# Mutating a nanobody against a DUF2188 domain-containing protein

The target is a DUF2188 domain-containing protein from an unclassified Mesotoga.

Target sequence: MDHHEELRKIPSISEEIIENIYHVRPHEGSWIVDHESEERIIHRFDEKDDTITAASELAGSSPEGKLVIHDSKGNVDRDETVRIR

Starting nanobody, numbered sequentially along the chain: DVQLVESGGGLVQAGGSLGLSCAASGTISSNNIMGWYRQAPGKQREMVATSSSGGRTSYADSAKGRFTISRDNAKNTVYLQMNSLKPEDTAVYYCNYLDFSPSGTIDIYWGQGTQVTVSS

Predicted starting complex, target first:
């Protein structure tokens, strides 16, 4: 008998939290921008810096926008508040 | 605050060359990314080339082999040399500056834009 795997509720589906957070992460030899909960790739670039810039523009367009930047191994490197000046 | 001053746009014949510059002044961080973006009428703004304060550069596929980004860190100025220009390069070119604060904030600045028109 397999060990019981608890049915996990999907983490909060709060629209405020989802709409404010973007990620920059490695993906198949490139870098991508995706939204915290949407699981679709919004942008893809060969270079991390370009990906950060695109993601920052997206995050900065939202009130209190956030950007989670991952390292090349996929771990969170830093978490930034983004503002367009 | 940071101010960006762009220059160098204009009208050029296809196959020609044009150089853009963008000087950043004010409170400049040691950790920043400067770049060039462009927007043609009815299209979304797209990356052309970027240069980090640490020396990394990158180019959009449409720019590779024709455009060269360079920077002078002492002057906080970025340059875009555009060669072999084509009519599809016609756009407003914007300077972009990302400031990475030690306090965990990214501040994004955009220039006013400079028009580049490539006639066939």
């Amino acid at each position: 008998m397999d060990h019981h795997e608890e049915l996990r509720k999907i983490p909060s589906i709060s629209e405020e939290i989802i709409e404010n957070i973007y990620h920059v992460r490695p993906h198949e030899g490139s870098w991508i921008v995706d939204h915290e909960s949407e699981e679709r790739i919004i942008h893809r670039f060969d270079e991390k810096d370009d990906t950060i810039t695109a993601a920052s523009e997206l995050a900065g367009s939202s009130p209190e926008g956030k950007l989670v930047i991952h390292d090349s191994k996929g771990n969170v490197d830093r978490d930034e508040t983004v503002r367009i000046r | 605050d940071v101010q960006l001053v762009e220059s160098g746009g204009g009208l050029v014949q296809a196959g020609g060359s044009l150089g853009l510059s963008c000087a950043a002044s004010g409170t400049i961080s040691s950790n920043n990314i400067m770049g060039w973006y462009r927007q043609a009428p009815g299209k979304q703004r797209e990356m052309v080339a970027t240069s980090s304060s640490g020396g990394r550069t990158s180019y959009a596929d449409s720019a590779k082999g024709r455009f060269t980004i360079s920077r002078d860190n002492a002057k906080n100025t970025v340059y875009l040399q555009m060669n072999s220009l084509k009519p599809e390069d016609t756009a407003v070119y914007y300077c972009n500056y990302l400031d990475f604060s030690p306090s965990g904030t990214i501040d994004i600045y955009w220039g006013q834009g400079t028009q580049v028109t490539v006639s066939s």

All structures and binding effects here were computed, and none was measured in an experiment.

1. S58N, in CDR2, came out behind the starting nanobody in the prediction. Ser58 had packed against the target's Glu47 and hydrogen-bonded to its Asp50. Asparagine can also donate hydrogen bonds, but its larger amide may not fit where the hydroxyl did. No reliable pose emerged to test that idea, and the start remained the running best.

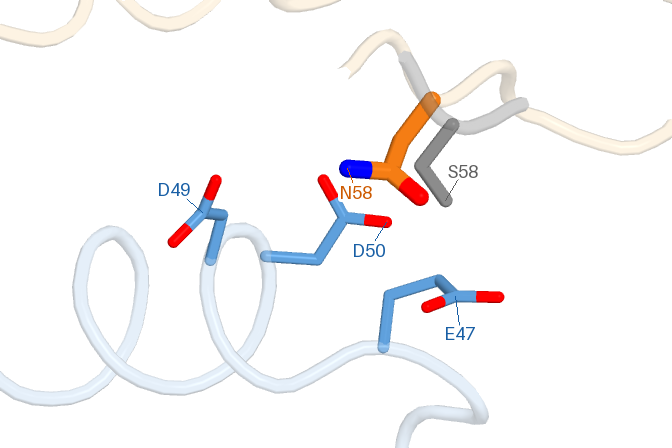
S58N near the target's Glu47, Asp49 and Asp50, with the old side chain gray, the new one orange and target residues blue. Here and below, any dashes link polar atoms that lie close in one sampled model; the text follows the consensus of the predictions, so the two can differ.

2. S52D, also in CDR2, was predicted to improve binding. Ser52 had only grazed the target's Asp49, whereas the new aspartate packed against it. This also put two negative charges close together, which is normally unfavorable, so the contacts do not readily explain the gain. S52D was carried forward into the running best.

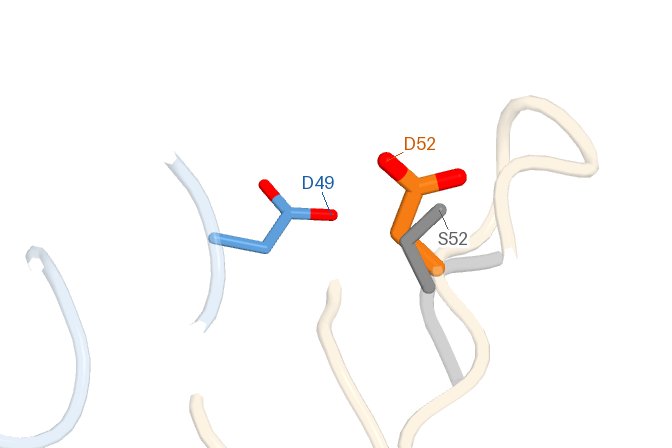
S52D beside the target's Asp49.

3. I106Y, in CDR3, scored far below the running best. Ile106 had packed against the target's Glu80 and Val82, while its backbone hydrogen-bonded to that of Thr81 and Arg83, as neighboring strands do in a sheet. The tyrosine design had no trustworthy pose. The ring may have been hard to accommodate in this particular sequence, but the cause is uncertain.

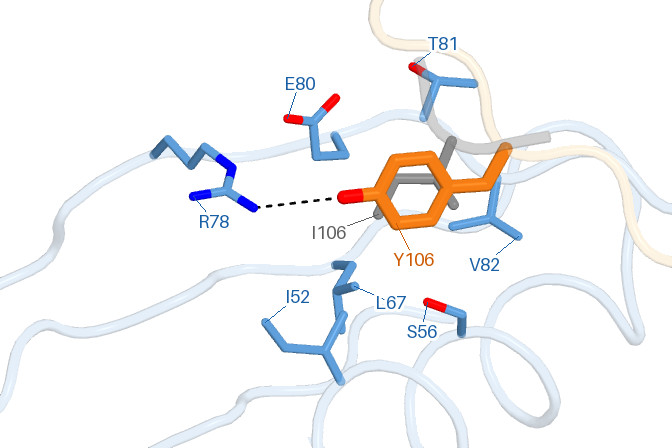
I106Y among the target's Ile52, Ser56, Leu67, Arg78, Glu80, Thr81 and Val82.

4. I106H was strongly disfavored by the calculation. It put a polar ring in place of the branched hydrocarbon that lay against the target's Glu80 and Val82. Poorer nonpolar packing is a plausible cost, although the complex was too uncertain to show it. Ile106 stayed.

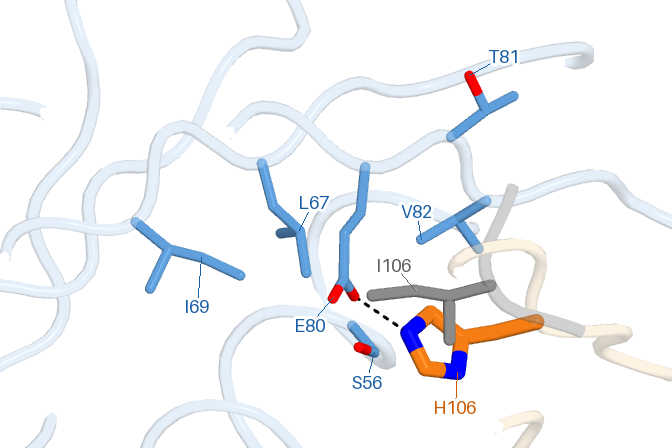
I106H with the target's Ser56, Leu67, Ile69, Glu80, Thr81 and Val82.

5. I108V, further along CDR3, scored about level with the running best. Ile108 had packed against the target's Ser56, Val82 and Ile84. Valine, one carbon smaller, kept only Ile84 among these but preserved the backbone hydrogen bonds to Arg83 and Arg85. The nanobody's Met47 also lost touch with the target's Asp50. The backbone pairing and remaining packing apparently sufficed, but the mutation was not kept.

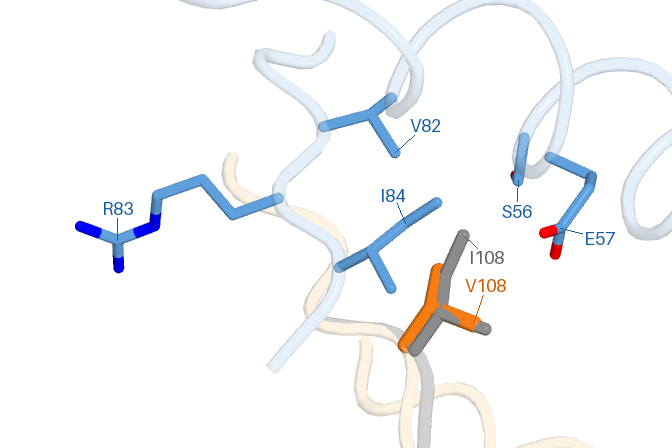
I108V near the target's Ser56, Glu57, Val82, Arg83 and Ile84.

6. T105Y, in CDR3, made the modelled interaction weaker. Like threonine, tyrosine formed a backbone hydrogen bond to the target's Glu80 and packed against Arg83. It also reached Thr81, and the nanobody's Phe100 gained contact with the target's Arg78. These additions do not explain the setback, and they show that more contact need not mean a better prediction. Thr105 was retained.

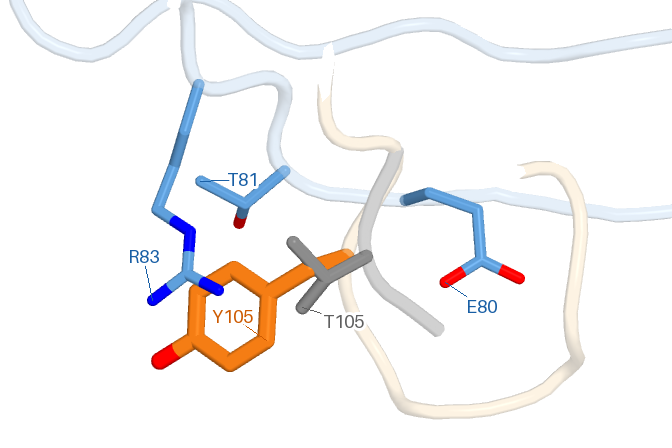
T105Y alongside the target's Glu80, Thr81 and Arg83.

7. D107G, in CDR3, was predicted to impair binding severely. Asp107 had formed salt bridges with the target's Arg83 and Arg85 and packed against the latter. Glycine removes the charge and makes the backbone more flexible, in the middle of the segment that pairs with the target. Either effect could have contributed, though no dependable pose was obtained. Asp107 stayed.

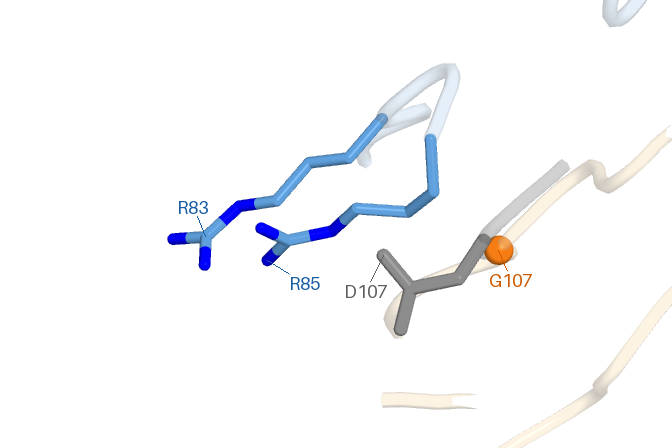
D107G opposite the target's Arg83 and Arg85.

8. I108M came out ahead in the prediction. Methionine kept the backbone hydrogen bonds to the target's Arg83 and Arg85 and the packing against Ser56 and Ile84, while trading Val82 for the helix residues Thr53 and Glu57. The nanobody's Leu98 also gained contact with the target's Ile52. A longer, flexible side chain probably bridged the target's strand and helix better than isoleucine or valine. The running best became S52D/I108M.

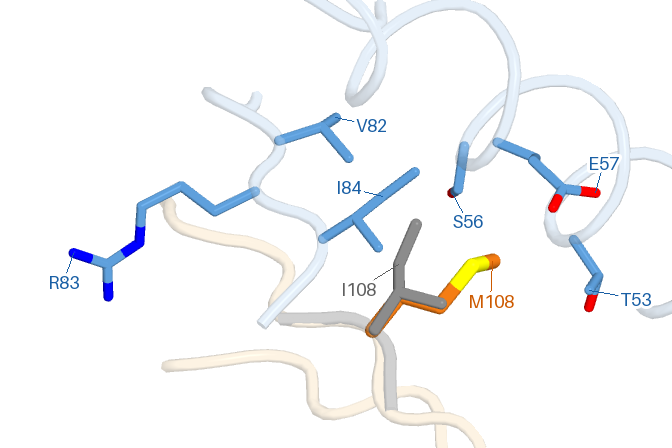
I108M amid the target's Thr53, Ser56, Glu57, Val82, Arg83 and Ile84.

9. Y109E, in CDR3, fell far behind the new running best in the prediction. Tyr109 had packed against the target's Arg85. Glutamate still touched that arginine but formed no salt bridge despite its opposite charge, and the nanobody's Asp52 lost its packing on the target's Asp49. An aromatic ring offers arginine a broad face to lie against, which a carboxylate may not replace.

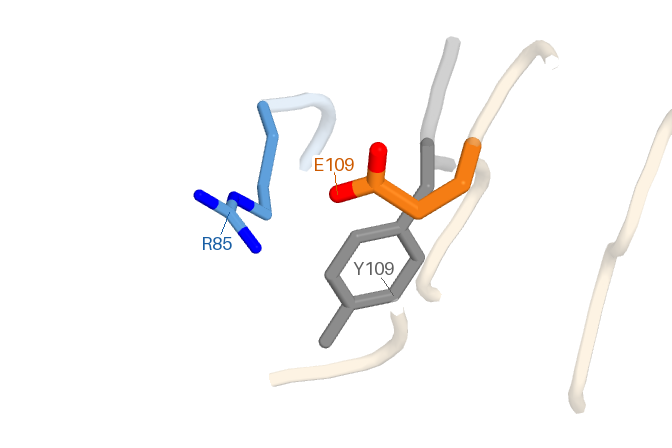
Y109E next to the target's Arg85.

10. Y109R made the modelled interaction much weaker. The new arginine packed against the target's Arg85, bringing like charges together. The nanobody's Asp107 no longer packed on Arg85, nor its Asp52 on the target's Asp49. Repulsion may have contributed, but since the opposite charge also fared badly, loss of the ring is the likelier shared cause. Tyr109 was kept.

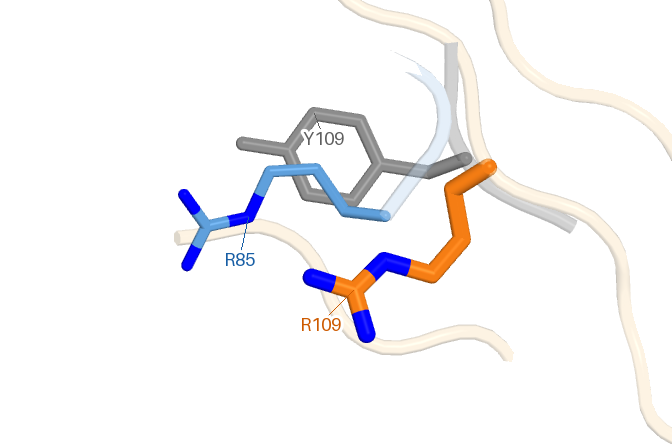
Y109R facing the target's Arg85.

11. I33D/I106L, spanning CDR1 and CDR3, scored below the running best. Ile33 had packed against the target's Asp49; aspartate gave up that packing and placed a like charge nearby. Leu106 reproduced isoleucine's contacts. Elsewhere, the nanobody's Tyr37 gained hydrogen bonds to the target's Asp50 and Thr53, and its Met47 reached the target's Glu47. However, its Thr50 lost the hydrogen bond to the target's Asp50, and its Asp52 moved away from Asp49. Repulsion at Asp33 is a reasonable suspect, but neither mutation was tested alone, and neither was kept.

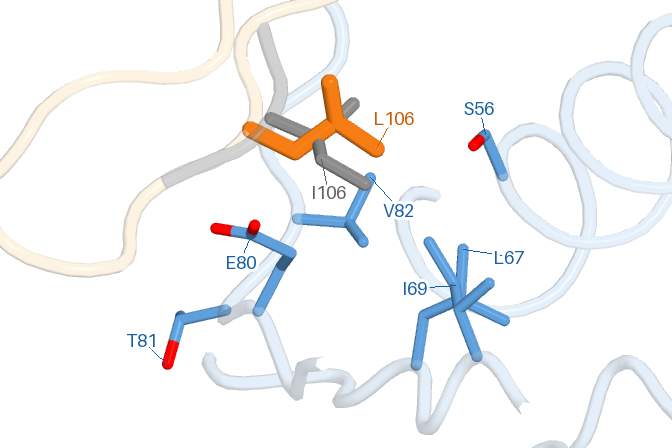
I106L with the target's Ser56, Leu67, Ile69, Glu80, Thr81 and Val82.

12. Y109Q was heavily disfavored by the calculation. Glutamine still packed against the target's Arg85, but the nanobody's Asp52 and Leu98 lost their packing on the target's Asp49 and Ile52, respectively. Negative, positive and neutral replacements had now all fared much worse, suggesting that tyrosine's ring mattered more than charge.

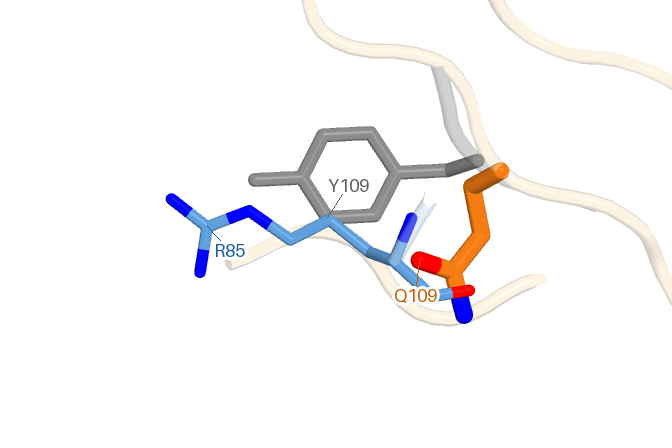
Y109Q against the target's Arg85.

13. I106H, now combined with Met108, again scored far below the running best. Histidine kept the backbone pairing with the target's Thr81 and Arg83, and both packed on and hydrogen-bonded to Glu80, but it lost Val82. The nanobody's Thr105 gained packing on the target's Thr81 while losing its backbone hydrogen bond to Glu80, and the Asp52 and Leu98 packing disappeared as in the previous design. The new polar contact apparently could not offset these losses, and Ile106 stayed.

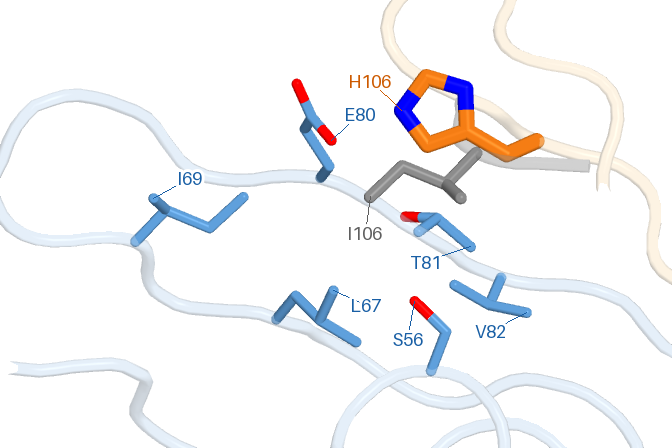
I106H surrounded by the target's Ser56, Leu67, Ile69, Glu80, Thr81 and Val82.

14. T50S/I106Y, in CDR2 and CDR3, made the modelled interaction stronger and became the running best. Ser50 preserved threonine's hydrogen bond to the target's Asp50. Tyr106 kept isoleucine's contacts, extended to the target's hydrophobic Leu67 and Ile69, and hydrogen-bonded to Arg78. Elsewhere, the nanobody's Met47 packed on the target's Phe45, its Arg56 formed a salt bridge with Asp49, and its Thr105 hydrogen-bonded to Thr81. Its Asp52, Ser58 and Leu98 lost their packing on the target's Asp49, Glu47 and Ile52, respectively. Since I106Y had scored far lower in design 3, the ring may fit only with Ser50, Met108 or both present. Neither mutation of this pair can take the credit alone.

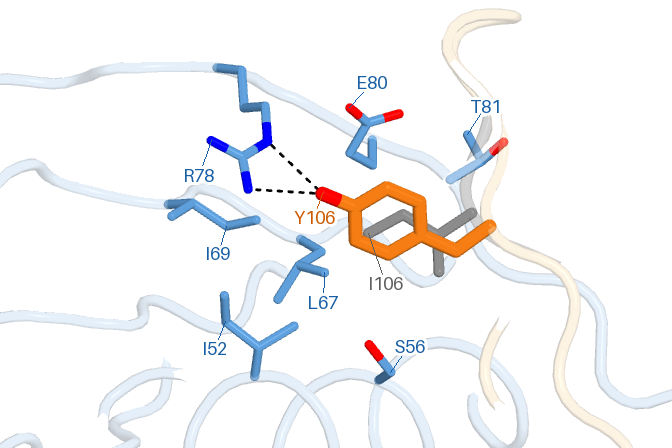
I106Y among the target's Ile52, Ser56, Leu67, Ile69, Arg78, Glu80 and Thr81.

15. S58R/F100W, in CDR2 and CDR3, came out far behind in the prediction. Ser58 had hydrogen-bonded to the target's Asp50, while Phe100 only brushed Asp49. Arginine might seem suited to this acidic patch, but both mutations added bulk, and no reliable pose resulted. Crowding at position 58 would fit the earlier S58N result, although the tryptophan could also be responsible. Neither was adopted.

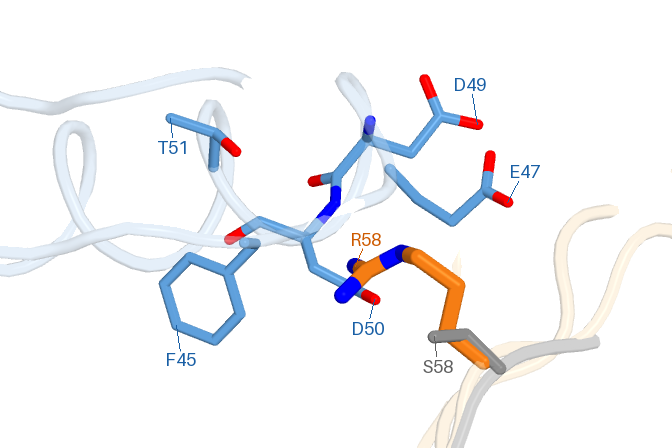
S58R laid onto the earlier design's pose, near the target's Phe45, Glu47, Asp49, Asp50 and Thr51.

16. I33H/Y106V, in CDR1 and CDR3, was predicted to impair binding greatly. Ile33 had packed against the target's Asp49, and Tyr106 had reached Leu67, Ile69 and Arg78. Valine is probably too short to cover that surface, and histidine changes both shape and polarity at position 33. With the pose uncertain and the mutations made together, their effects could not be separated. The running best was unchanged.

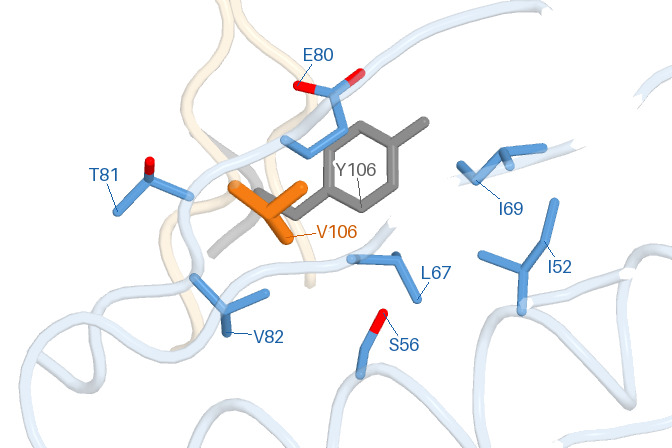
Y106V with the target's Ile52, Ser56, Leu67, Ile69, Glu80, Thr81 and Val82.

The best design overall was design 14, carrying T50S/S52D/I106Y/I108M. It scored far above the starting nanobody, and its interface was predicted with confidence.

Final sequence: DVQLVESGGGLVQAGGSLGLSCAASGTISSNNIMGWYRQAPGKQREMVASSDSGGRTSYADSAKGRFTISRDNAKNTVYLQMNSLKPEDTAVYYCNYLDFSPSGTYDMYWGQGTQVTVSS

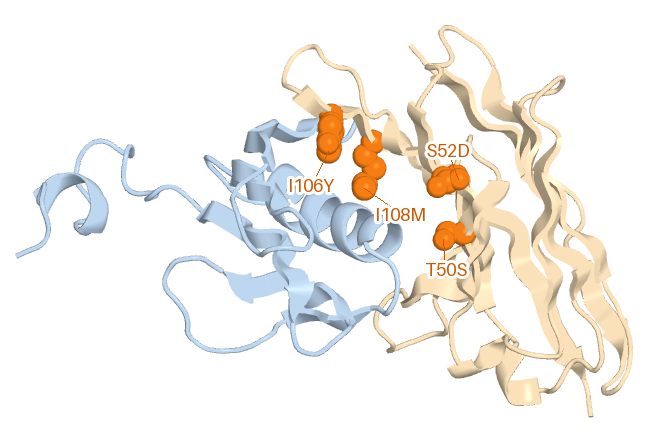
The whole final complex, with the target pale blue, the nanobody pale orange and side chains that differ from the start as orange spheres.

Against this target, the predictions favor a CDR3 whose backbone, at positions 104 to 108, pairs with the target's stretch from Glu80 to Arg85. Along it, they favor threonine over tyrosine at 105, aspartate at 107 between the target's Arg83 and Arg85, and tyrosine at 109 against Arg85. Position 108 does best with a long, flexible hydrophobic side chain such as methionine, reaching from the target's Ile84 to its helix. At 106, the favored residue is a tyrosine reaching the target's Leu67, Ile69 and Arg78, though it was favored only alongside Ser50 and Met108.

Facing the target's acidic Asp49 and Asp50, the predictions favor keeping the nanobody's Ile33 for packing, small hydroxyl side chains at 50 and 58 for hydrogen bonds, and Arg56 for its salt bridge. Asp52 is also favored, for reasons that remain unclear. The changes to avoid are histidine at 106, glycine at 107, charged or amide side chains at 109 and larger residues at 58. Polar replacements at 33 also look risky, although they were tried only together with other mutations.